Designing a minibinder for an ABC transporter ATP-binding protein

The target is an ABC transporter ATP-binding protein from Azospirillum.

Target sequence: MSELLAFSNVVAGYGGARILHDLDLRIDAGERVAVLGRNGVGKTTIVNAFLGIARRMQGEIRLAGKAVGDIRHFTAARAGISVVPQGRCIIPNLTVRENLILGAAVRRKGAWTIERVFAMFPILKERADTPGTALSGGQQQMLAIGRALMANPHLLVLDEPSEGLAPVIVDELADNLRHVADGGTGLLIIEQNYSLVRRVAERYYVLSKGEVAEQGAMAGLTKESLKKHIAV

Starting binder: MAKVILDTVEAETSKELEKILKKINNEKSVSEFLEIMEQNGIFSDDPLIRKNLKKVLEHLKELVPPGSEQGYEINDLLEEL

Modelled complex:
């Protein structure tokens, strides 16, 4: 299996603050991986580190099997990694259709087209010519996922995709993400909420205080262990 | 033949992206666009799209306050492109 993303002994943070403290993780082609943990344990800093937003102070980050020394704004996109940000980042004066087309700017060949995104998220087709910000929060999340898929990524990274969403929307997203993964796209899902990832991920990392506290197959994660690491 | 058809479809996508990028012309859209670029949402090695991204960023630089965080971020992006 080809390596899509790897951290080896990574220390990373912002300014002088160290948030990741010796992090090891790996995602290979076709895998569905979750990073679980409470708010404030460094989950988003994993994303920020391979995007170059967080400063890597020690260790190695590999993208698409290659160690990267100077991570710039476009390094991850060139490696076939798409990020669905926590903030969604829907551009206000663009329509739903126009927000989706922006995601195709990388021009990677693959099965994801605007028609396929509309088939997966029919509400986006119904609202294709309205401003993306007129959508509900759940529909904006669908738009952000669709936009990321328009790049035909090898790895789709989602930063707390279920936050603030009603359970029925979370169930829909779980079904859609499993469909994406069944098509061969690797998934990295960063979440505080177990309900989405238990339906999608095949293995996990539990992050605590900037380190991996536990890892394993999703089927082996007990409810007691989950409550210790995720519940307050 | 298949290659020529694929190249034609990609050319039409580049034209459409050019039109969309030109609509990013107000402060609210600038903020969201810069966040997506920072979070790796929009990128291309296609020469036409790169050229259009540069033009958009140069224009957006004129729309943000001098010395702003957005202005510095735009300069960093322009240097990479």
């Amino acid at each position: 299996m080809s390596e899509l993303l790897a951290f080896s002994n990574v220390v990373a943070g912002y300014g002088g603050a160290r948030i990741l403290h010796d992090l090891d993780l790996r995602i290979d082609a076709g895998e569905r991986v979750a990073v679980l943990g409470r708010n404030g344990v460094g989950k988003t800093t994993i994303v920020n580190a391979f995007l170059g937003i967080a400063r890597r102070m020690q260790g190695e980050i590999r993208l698409a099997g290659k160690a990267v020394g100077d991570i710039r704004h476009f390094t991850a996109a060139r490696a076939g990694i798409s990020v669905v940000p926590q903030g969604r980042c829907i551009i206000p004066n663009l329509t739903v259709r126009e927000n989706l087309i922006l995601g195709a700017a990388v021009r990677r060949k693959g099965a994801w087209t605007i028609e396929r995104v509309f088939a997966m998220f029919p509400i986006l087709k119904e609202r294709a010519d309205t401003p993306g910000t007129a959508l509900s929060g759940g529909q904006q999340q669908m738009l952000a996922i669709g936009r990321a898929l328009m790049a035909n990524p090898h790895l789709l990274v989602l930063d707390e995709p279920s936050e603030g969403l009603a359970p029925v929307i979370v169930d829909e997203l779980a079904d859609n993400l499993r469909h994406v993964a069944d098509g061969g796209t690797g998934l990295l899902i960063i979440e505080q909420n177990y309900s989405l990832v238990r339906r999608v991920a095949e293995r996990y990392y539990v992050l605590s205080k900037g380190e991996v506290a536990e890892q394993g197959a999703m089927a082996g994660l007990t409810k007691e262990s989950l409550k210790k690491h995720i519940a307050v | 033949m298949a290659k020529v058809i694929l190249d034609t479809v990609e050319a039409e996508t580049s034209k459409e992206l050019e039109k969309i990028l030109k609509k990013i012309n107000n402060e609210k859209s600038v903020s969201e666009f810069l966040e997506i670029m920072e979070q790796n949402g929009i990128f291309s090695d296609d020469p036409l799209i790169r050229k259009n991204l540069k033009k958009v960023l140069e224009h957006l630089k004129e729309l943000v306050p001098p010395g702003s965080e957005q202005g510095y971020e735009i300069n960093d992006l322009l240097e990479e492109l």

Every structure and binding outcome here comes from computer prediction, not measurement.

1. Problem: With the starting binder as the template, what does Leu17→Glu + Glu32→Gln + Gly41→Glu + Ile42→Tyr do? Solution: The calculation strongly disfavors it and finds no reliable binding arrangement. In the template, Leu17 and Ile42 both rest against target Leu102. A charge or a bulky ring may suit that greasy patch poorly, though the four swaps cannot be separated.

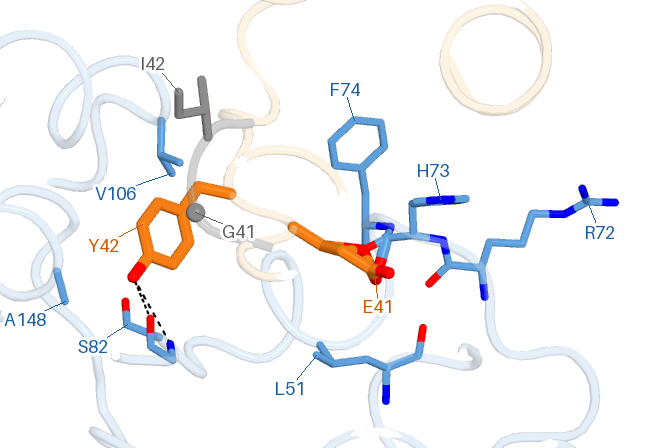
Ile42→Tyr and Gly41→Glu with target residues including Phe74 and Val106; old side chains are gray, new ones orange and the target's blue. In every panel, a dashed line is a polar contact in that particular model; a bond that most other predictions lack is treated as absent in the text.

2. Problem: How does Leu6→Tyr + Lys28→Glu + Phe43→Lys fare? Solution: It is much less likely to bind, by the model. Binder Phe43 lies against target Phe74, Ala77 and Arg78 and makes a backbone hydrogen bond with Val106. Lysine keeps only the Phe74 contact and brings its positive charge near Arg78, which may be costly in this setting.

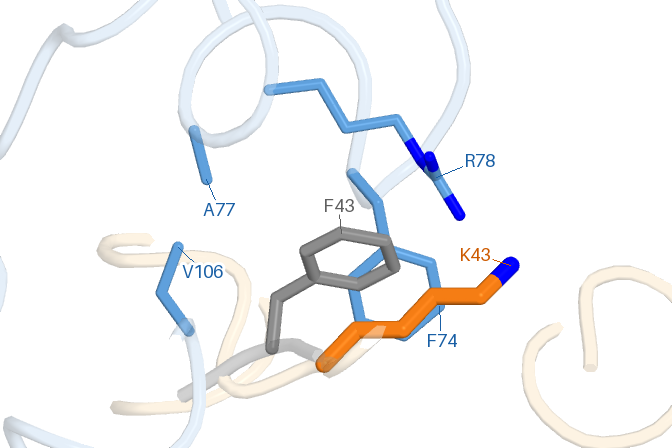
Phe43→Lys with target Phe74, Ala77, Arg78 and Val106.

3. Problem: What follows from Asn26→Ser + Phe43→Gln + Asp45→Gly + Glu80→Asp? Solution: Affinity is expected to fall sharply, and the binder cannot be placed with confidence. Glycine cannot make Asp45's salt bridge to target Arg78. Aspartate may also be too short to copy Glu80's hydrogen bonds to the backbone of target His73 and Phe74.

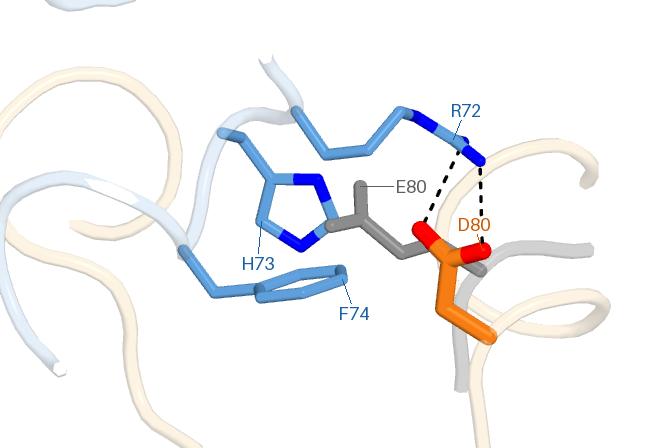
Glu80→Asp with target Arg72, His73 and Phe74.

4. Problem: What about Leu6→Phe + Asn25→Thr + Phe43→Asn? Solution: The calculation disfavors it. Binder Phe6 gains a contact with target Lys109, but Asn43 holds only Phe74. Its loop neighbors Ser44 and Asp45 lose their bonds to target Ala105 and Arg78, suggesting a loosened loop.

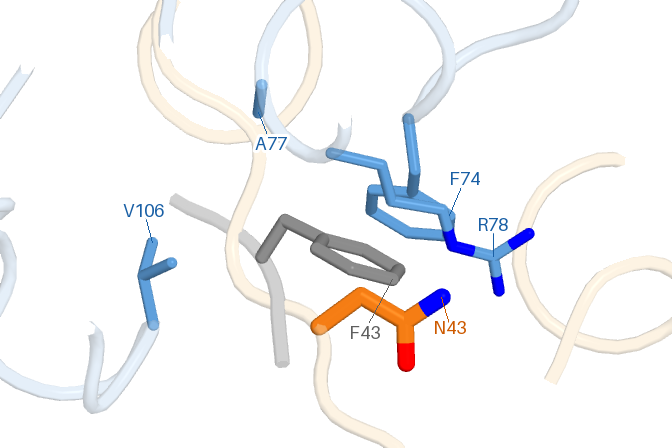
Phe43→Asn with target Phe74, Ala77, Arg78 and Val106.

5. Problem: How does Lys28→Met + Phe33→Trp + Asn40→Val + Ile49→Tyr compare with the template? Solution: By the model it is far less likely to bind, and no dependable complex emerges. In the template, Phe33 meets target Ile91, and Ile49 meets target Ala105 and Arg107. Larger rings might crowd these spots, but that is a guess.

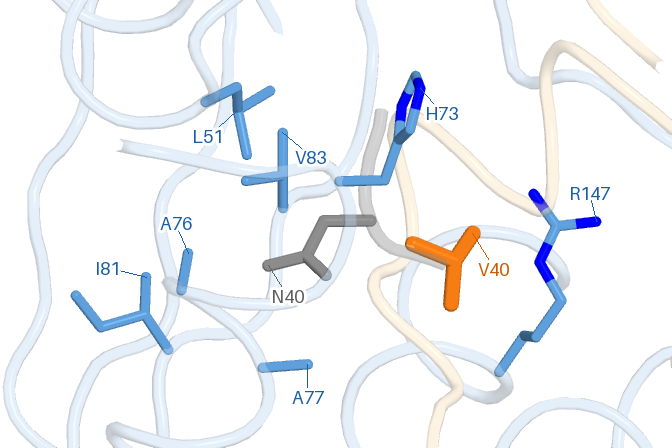
Asn40→Val, laid onto the template's pose, with target residues including Leu51, Ala77 and Val83.

6. Problem: What is the effect of Ala11→Asn + Ile36→Glu + Ile42→Leu? Solution: It is expected to reduce affinity greatly. Binder Glu36 forms a salt bridge with target Arg147 but gives up isoleucine's contacts with Cys89 and Ile91, while binder Leu42 still meets target Leu102. The charge pair seems a poor trade for nonpolar packing.

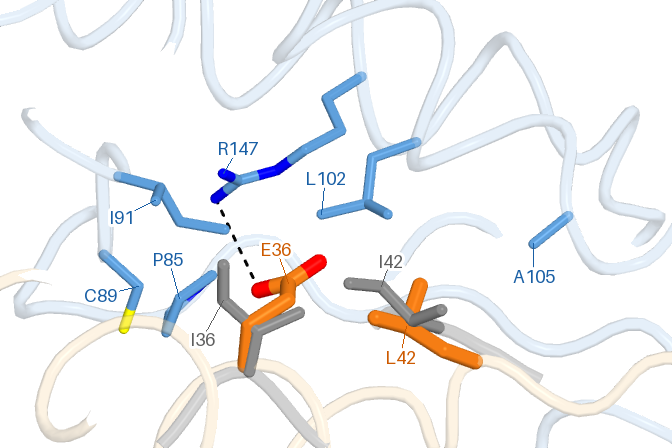
Ile36→Glu and Ile42→Leu with target residues including Cys89, Ile91, Leu102 and Arg147.

7. Problem: Where does Ser14→Asp + Leu17→Ile + Gly41→Trp + Ser44→Gly lead? Solution: This design is less likely to bind, by the model. Binder Asp14 pairs with target Arg107, and binder Trp41 reaches target His73 and Phe74. However, Ile17 lets go of target Ile101 and Leu102, and Gly44 lacks serine's hydrogen bond to target Ala105. These losses probably outweigh the gains.

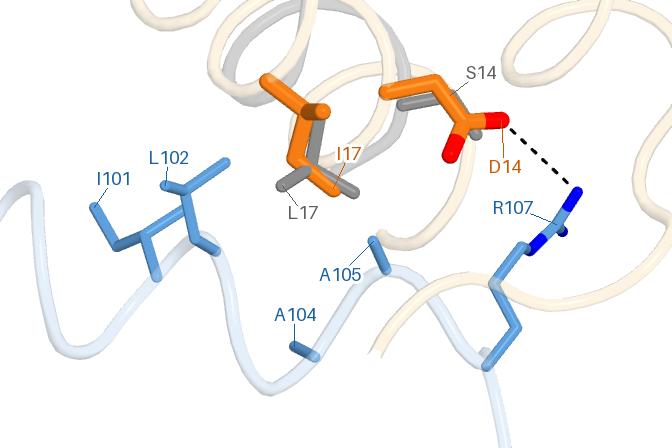
Leu17→Ile and Ser14→Asp with target residues including Ile101, Leu102, Ala105 and Arg107.

8. Problem: What does Asn40→Phe + Phe43→Gln + Asp45→Thr + Leu77→Met do? Solution: The calculation disfavors the set. Binder position 40 moves from target Leu51 and Ala77 to Leu102 and Gly103. Binder positions 43 and 77 both leave target Phe74, and salt bridges to target Arg78 and Arg107 disappear. The large ring at 40 may be shifting the whole binder.

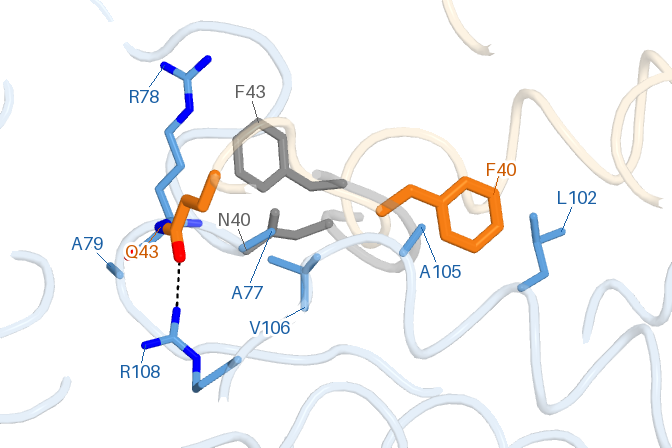
Asn40→Phe and Phe43→Gln, with the old binder laid onto the new pose, beside target residues including Arg78 and Leu102.

9. Problem: How does Ile36→Val + Met37→Leu + Leu77→Lys + Glu80→Leu fare? Solution: A steep drop in affinity is expected, with no convincing placement on the target. The template's Met37, Leu77 and Glu80 all surround target Phe74. Adding a charge at 77 while removing hydrogen-bond acceptors at 80 plausibly upsets that cluster.

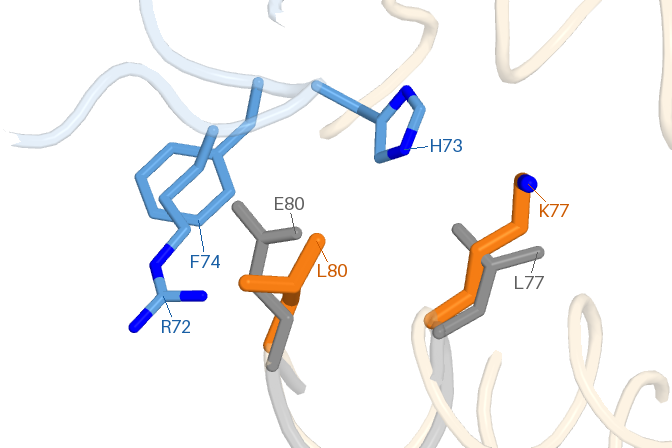
Glu80→Leu and Leu77→Lys with target Arg72, His73 and Phe74.

10. Problem: What happens with Glu10→Asp + Lys23→Ile + Asn40→Lys + Ile49→Leu? Solution: It is heavily disfavored by the calculation, which leaves the binder's position uncertain. Isoleucine cannot replace Lys23's salt bridge to target Glu98, and Lys40 would bring a long, charged chain toward nonpolar target Leu51 and Ala77. Either could contribute.

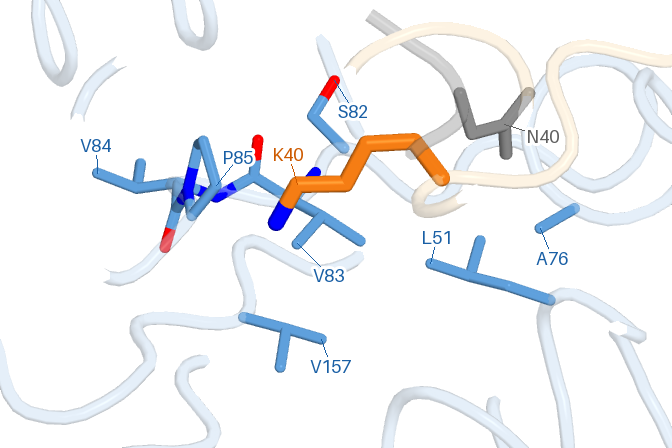
Asn40→Lys, laid onto the template's pose, with target residues including Leu51, Val83 and Pro85.

11. Problem: And Glu10→Asp + Glu16→Asp + Leu17→Ser + Asp46→Glu? Solution: The model rates binding as much less likely and settles on no trustworthy arrangement. Serine is probably too small and polar to cover target Ile101, Leu102 and Ala105 as Leu17 does. The swaps at binder positions 10 and 46 keep the charge but change the reach of both partners of target Arg107.

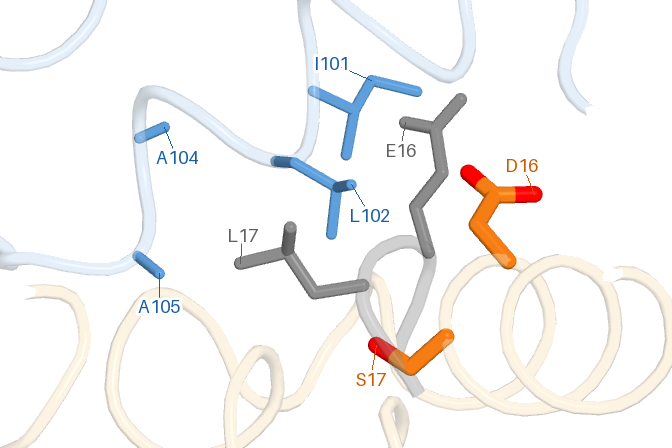
Leu17→Ser and Glu16→Asp with target Ile101, Leu102, Ala104 and Ala105.

12. Problem: What comes of Leu6→Tyr + Gln39→Tyr + Glu73→Leu? Solution: It is expected to enhance affinity, and all three swaps enter the template. Binder Tyr39 keeps glutamine's contacts with target Leu51 and Pro85 and adds Ile53, a nonpolar patch suited to a ring. Binder Leu73 newly meets target His73, while Tyr6 makes no lasting contact. The added packing may explain the gain.

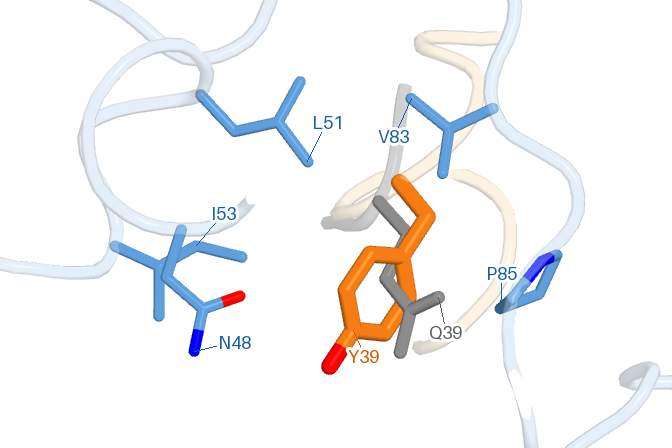
Gln39→Tyr with target Asn48, Leu51, Ile53, Val83 and Pro85.

13. Problem: On this template, what does Asn40→Val + Ile42→Leu + Phe43→Lys + Ile49→Thr do? Solution: The calculation strongly favors it, and it becomes the template. Binder Val40 gives up asparagine's hydrogen bond to target Val83 and sits loosely among mostly nonpolar residues, while binder Tyr39 now bonds to Val83, backbone to backbone. Leu42 stays on target Leu102, Thr49 moves from target Arg107 to Ala105, and binder Ile24 gains target Leu94 and Leu102. Lys43 holds only target Phe74, but the clash of charges with Arg78 seen in design 2 is absent. Three of these swaps appear in disfavored designs (2, 5 and 6), so their value probably depends on the surrounding residues.

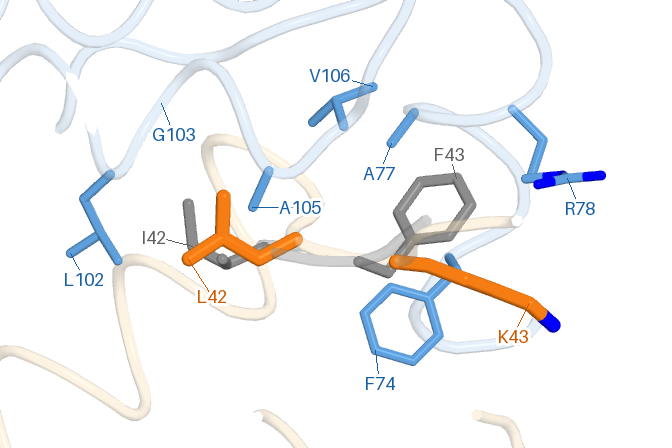
Phe43→Lys and Ile42→Leu with target residues including Phe74, Arg78 and Leu102.

14. Problem: How does Val9→Ile + Lys19→Arg + Lys28→Glu compare? Solution: Predicted affinity is essentially unchanged, so the template stays. Binder Arg19 adds a salt bridge to target Glu98, while positions 9 and 28 remain largely out of contact. The bridge may add little because binder Lys23 already pairs with Glu98.

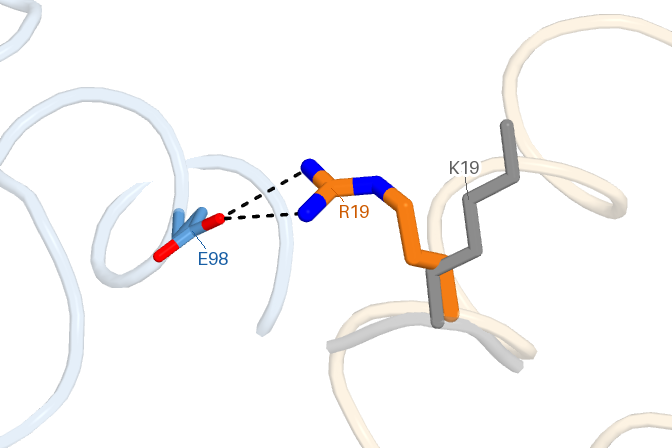
Lys19→Arg with target Glu98.

15. Problem: What about Val9→Ile + Lys19→Arg + Ser44→Thr? Solution: This design is far less likely to bind, by the model. The first two swaps are tolerated in design 14, which points to the third. Binder Ser44 hydrogen-bonds to the backbone of target Ala105, whereas threonine bonds to Arg78 instead, and binder Ile24 loses target Leu94. The extra methyl group may misalign the loop.

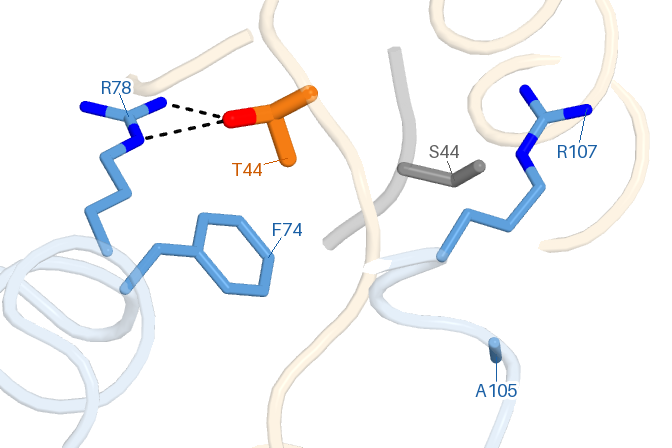
Ser44→Thr with target Phe74, Arg78, Ala105 and Arg107.

16. Problem: What does Glu38→Arg + Gly41→Trp + Asp46→Gln do? Solution: It is expected to reduce affinity markedly. Binder Trp41 lies against target Phe74, Ala77 and Arg78, but Arg38 drops the hydrogen bond to target His73, and neutral Gln46 loses the salt bridge to target Arg107. As in design 7, tryptophan's new contacts do not appear to offset the losses.

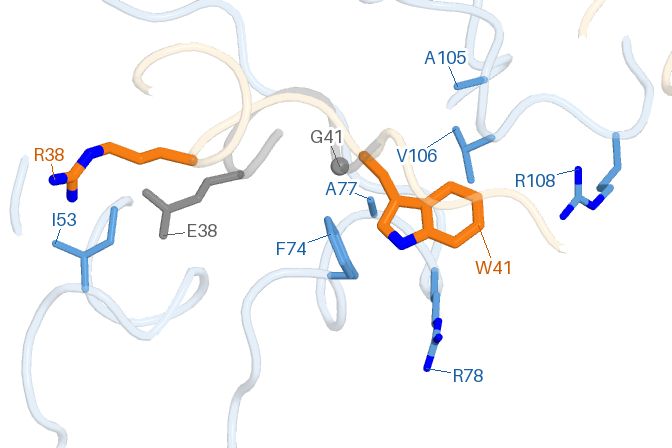
Gly41→Trp and Glu38→Arg with target residues including Ile53, Phe74 and Arg78.

The best overall is design 13, which also carries the swaps of design 12. The calculation favors it strongly over the starting binder and predicts its interface with confidence.

Final binder: MAKVIYDTVEAETSKELEKILKKINNEKSVSEFLEIMEYVGLKSDDPLTRKNLKKVLEHLKELVPPGSEQGYLINDLLEEL

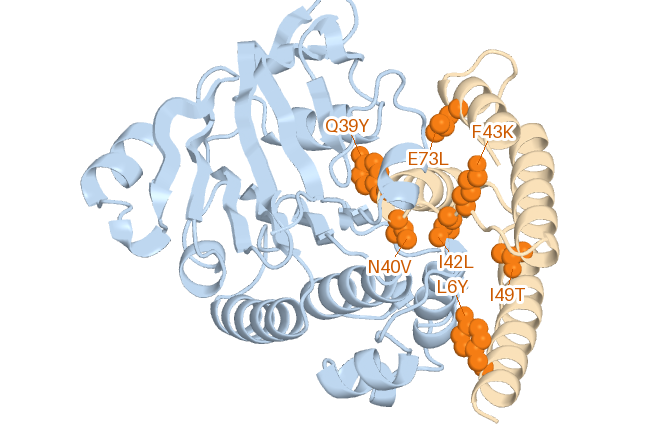
The final complex, with the target pale blue, the binder pale orange and side chains that differ from the start as orange spheres.

The predictions favor a binder that covers this target's nonpolar patches. Leu17, Ile20, Ile24 and Leu42 share the surface formed by target Leu94, Ile101, Leu102 and Ala105. Phe33 and Ile36 cover target Ile91, Met37 and Leu77 flank target Phe74, and Tyr39 spans target Leu51, Ile53 and Pro85. The favored set in the middle of the binder is Val40, Leu42, Lys43 and Thr49, best treated as a unit.

The favored polar anchors are acidic Glu10 and Asp46 for target Arg107, basic Lys23 for target Glu98, Glu38 and Glu80 for target His73, and a small Ser44 for the backbone of target Ala105. The predictions argue against threonine at binder position 44. Less certainly, since the swaps come in groups, they discourage polar residues at 17 and 36, bulky ones at 40 and 41, and trading established contacts for a new salt bridge.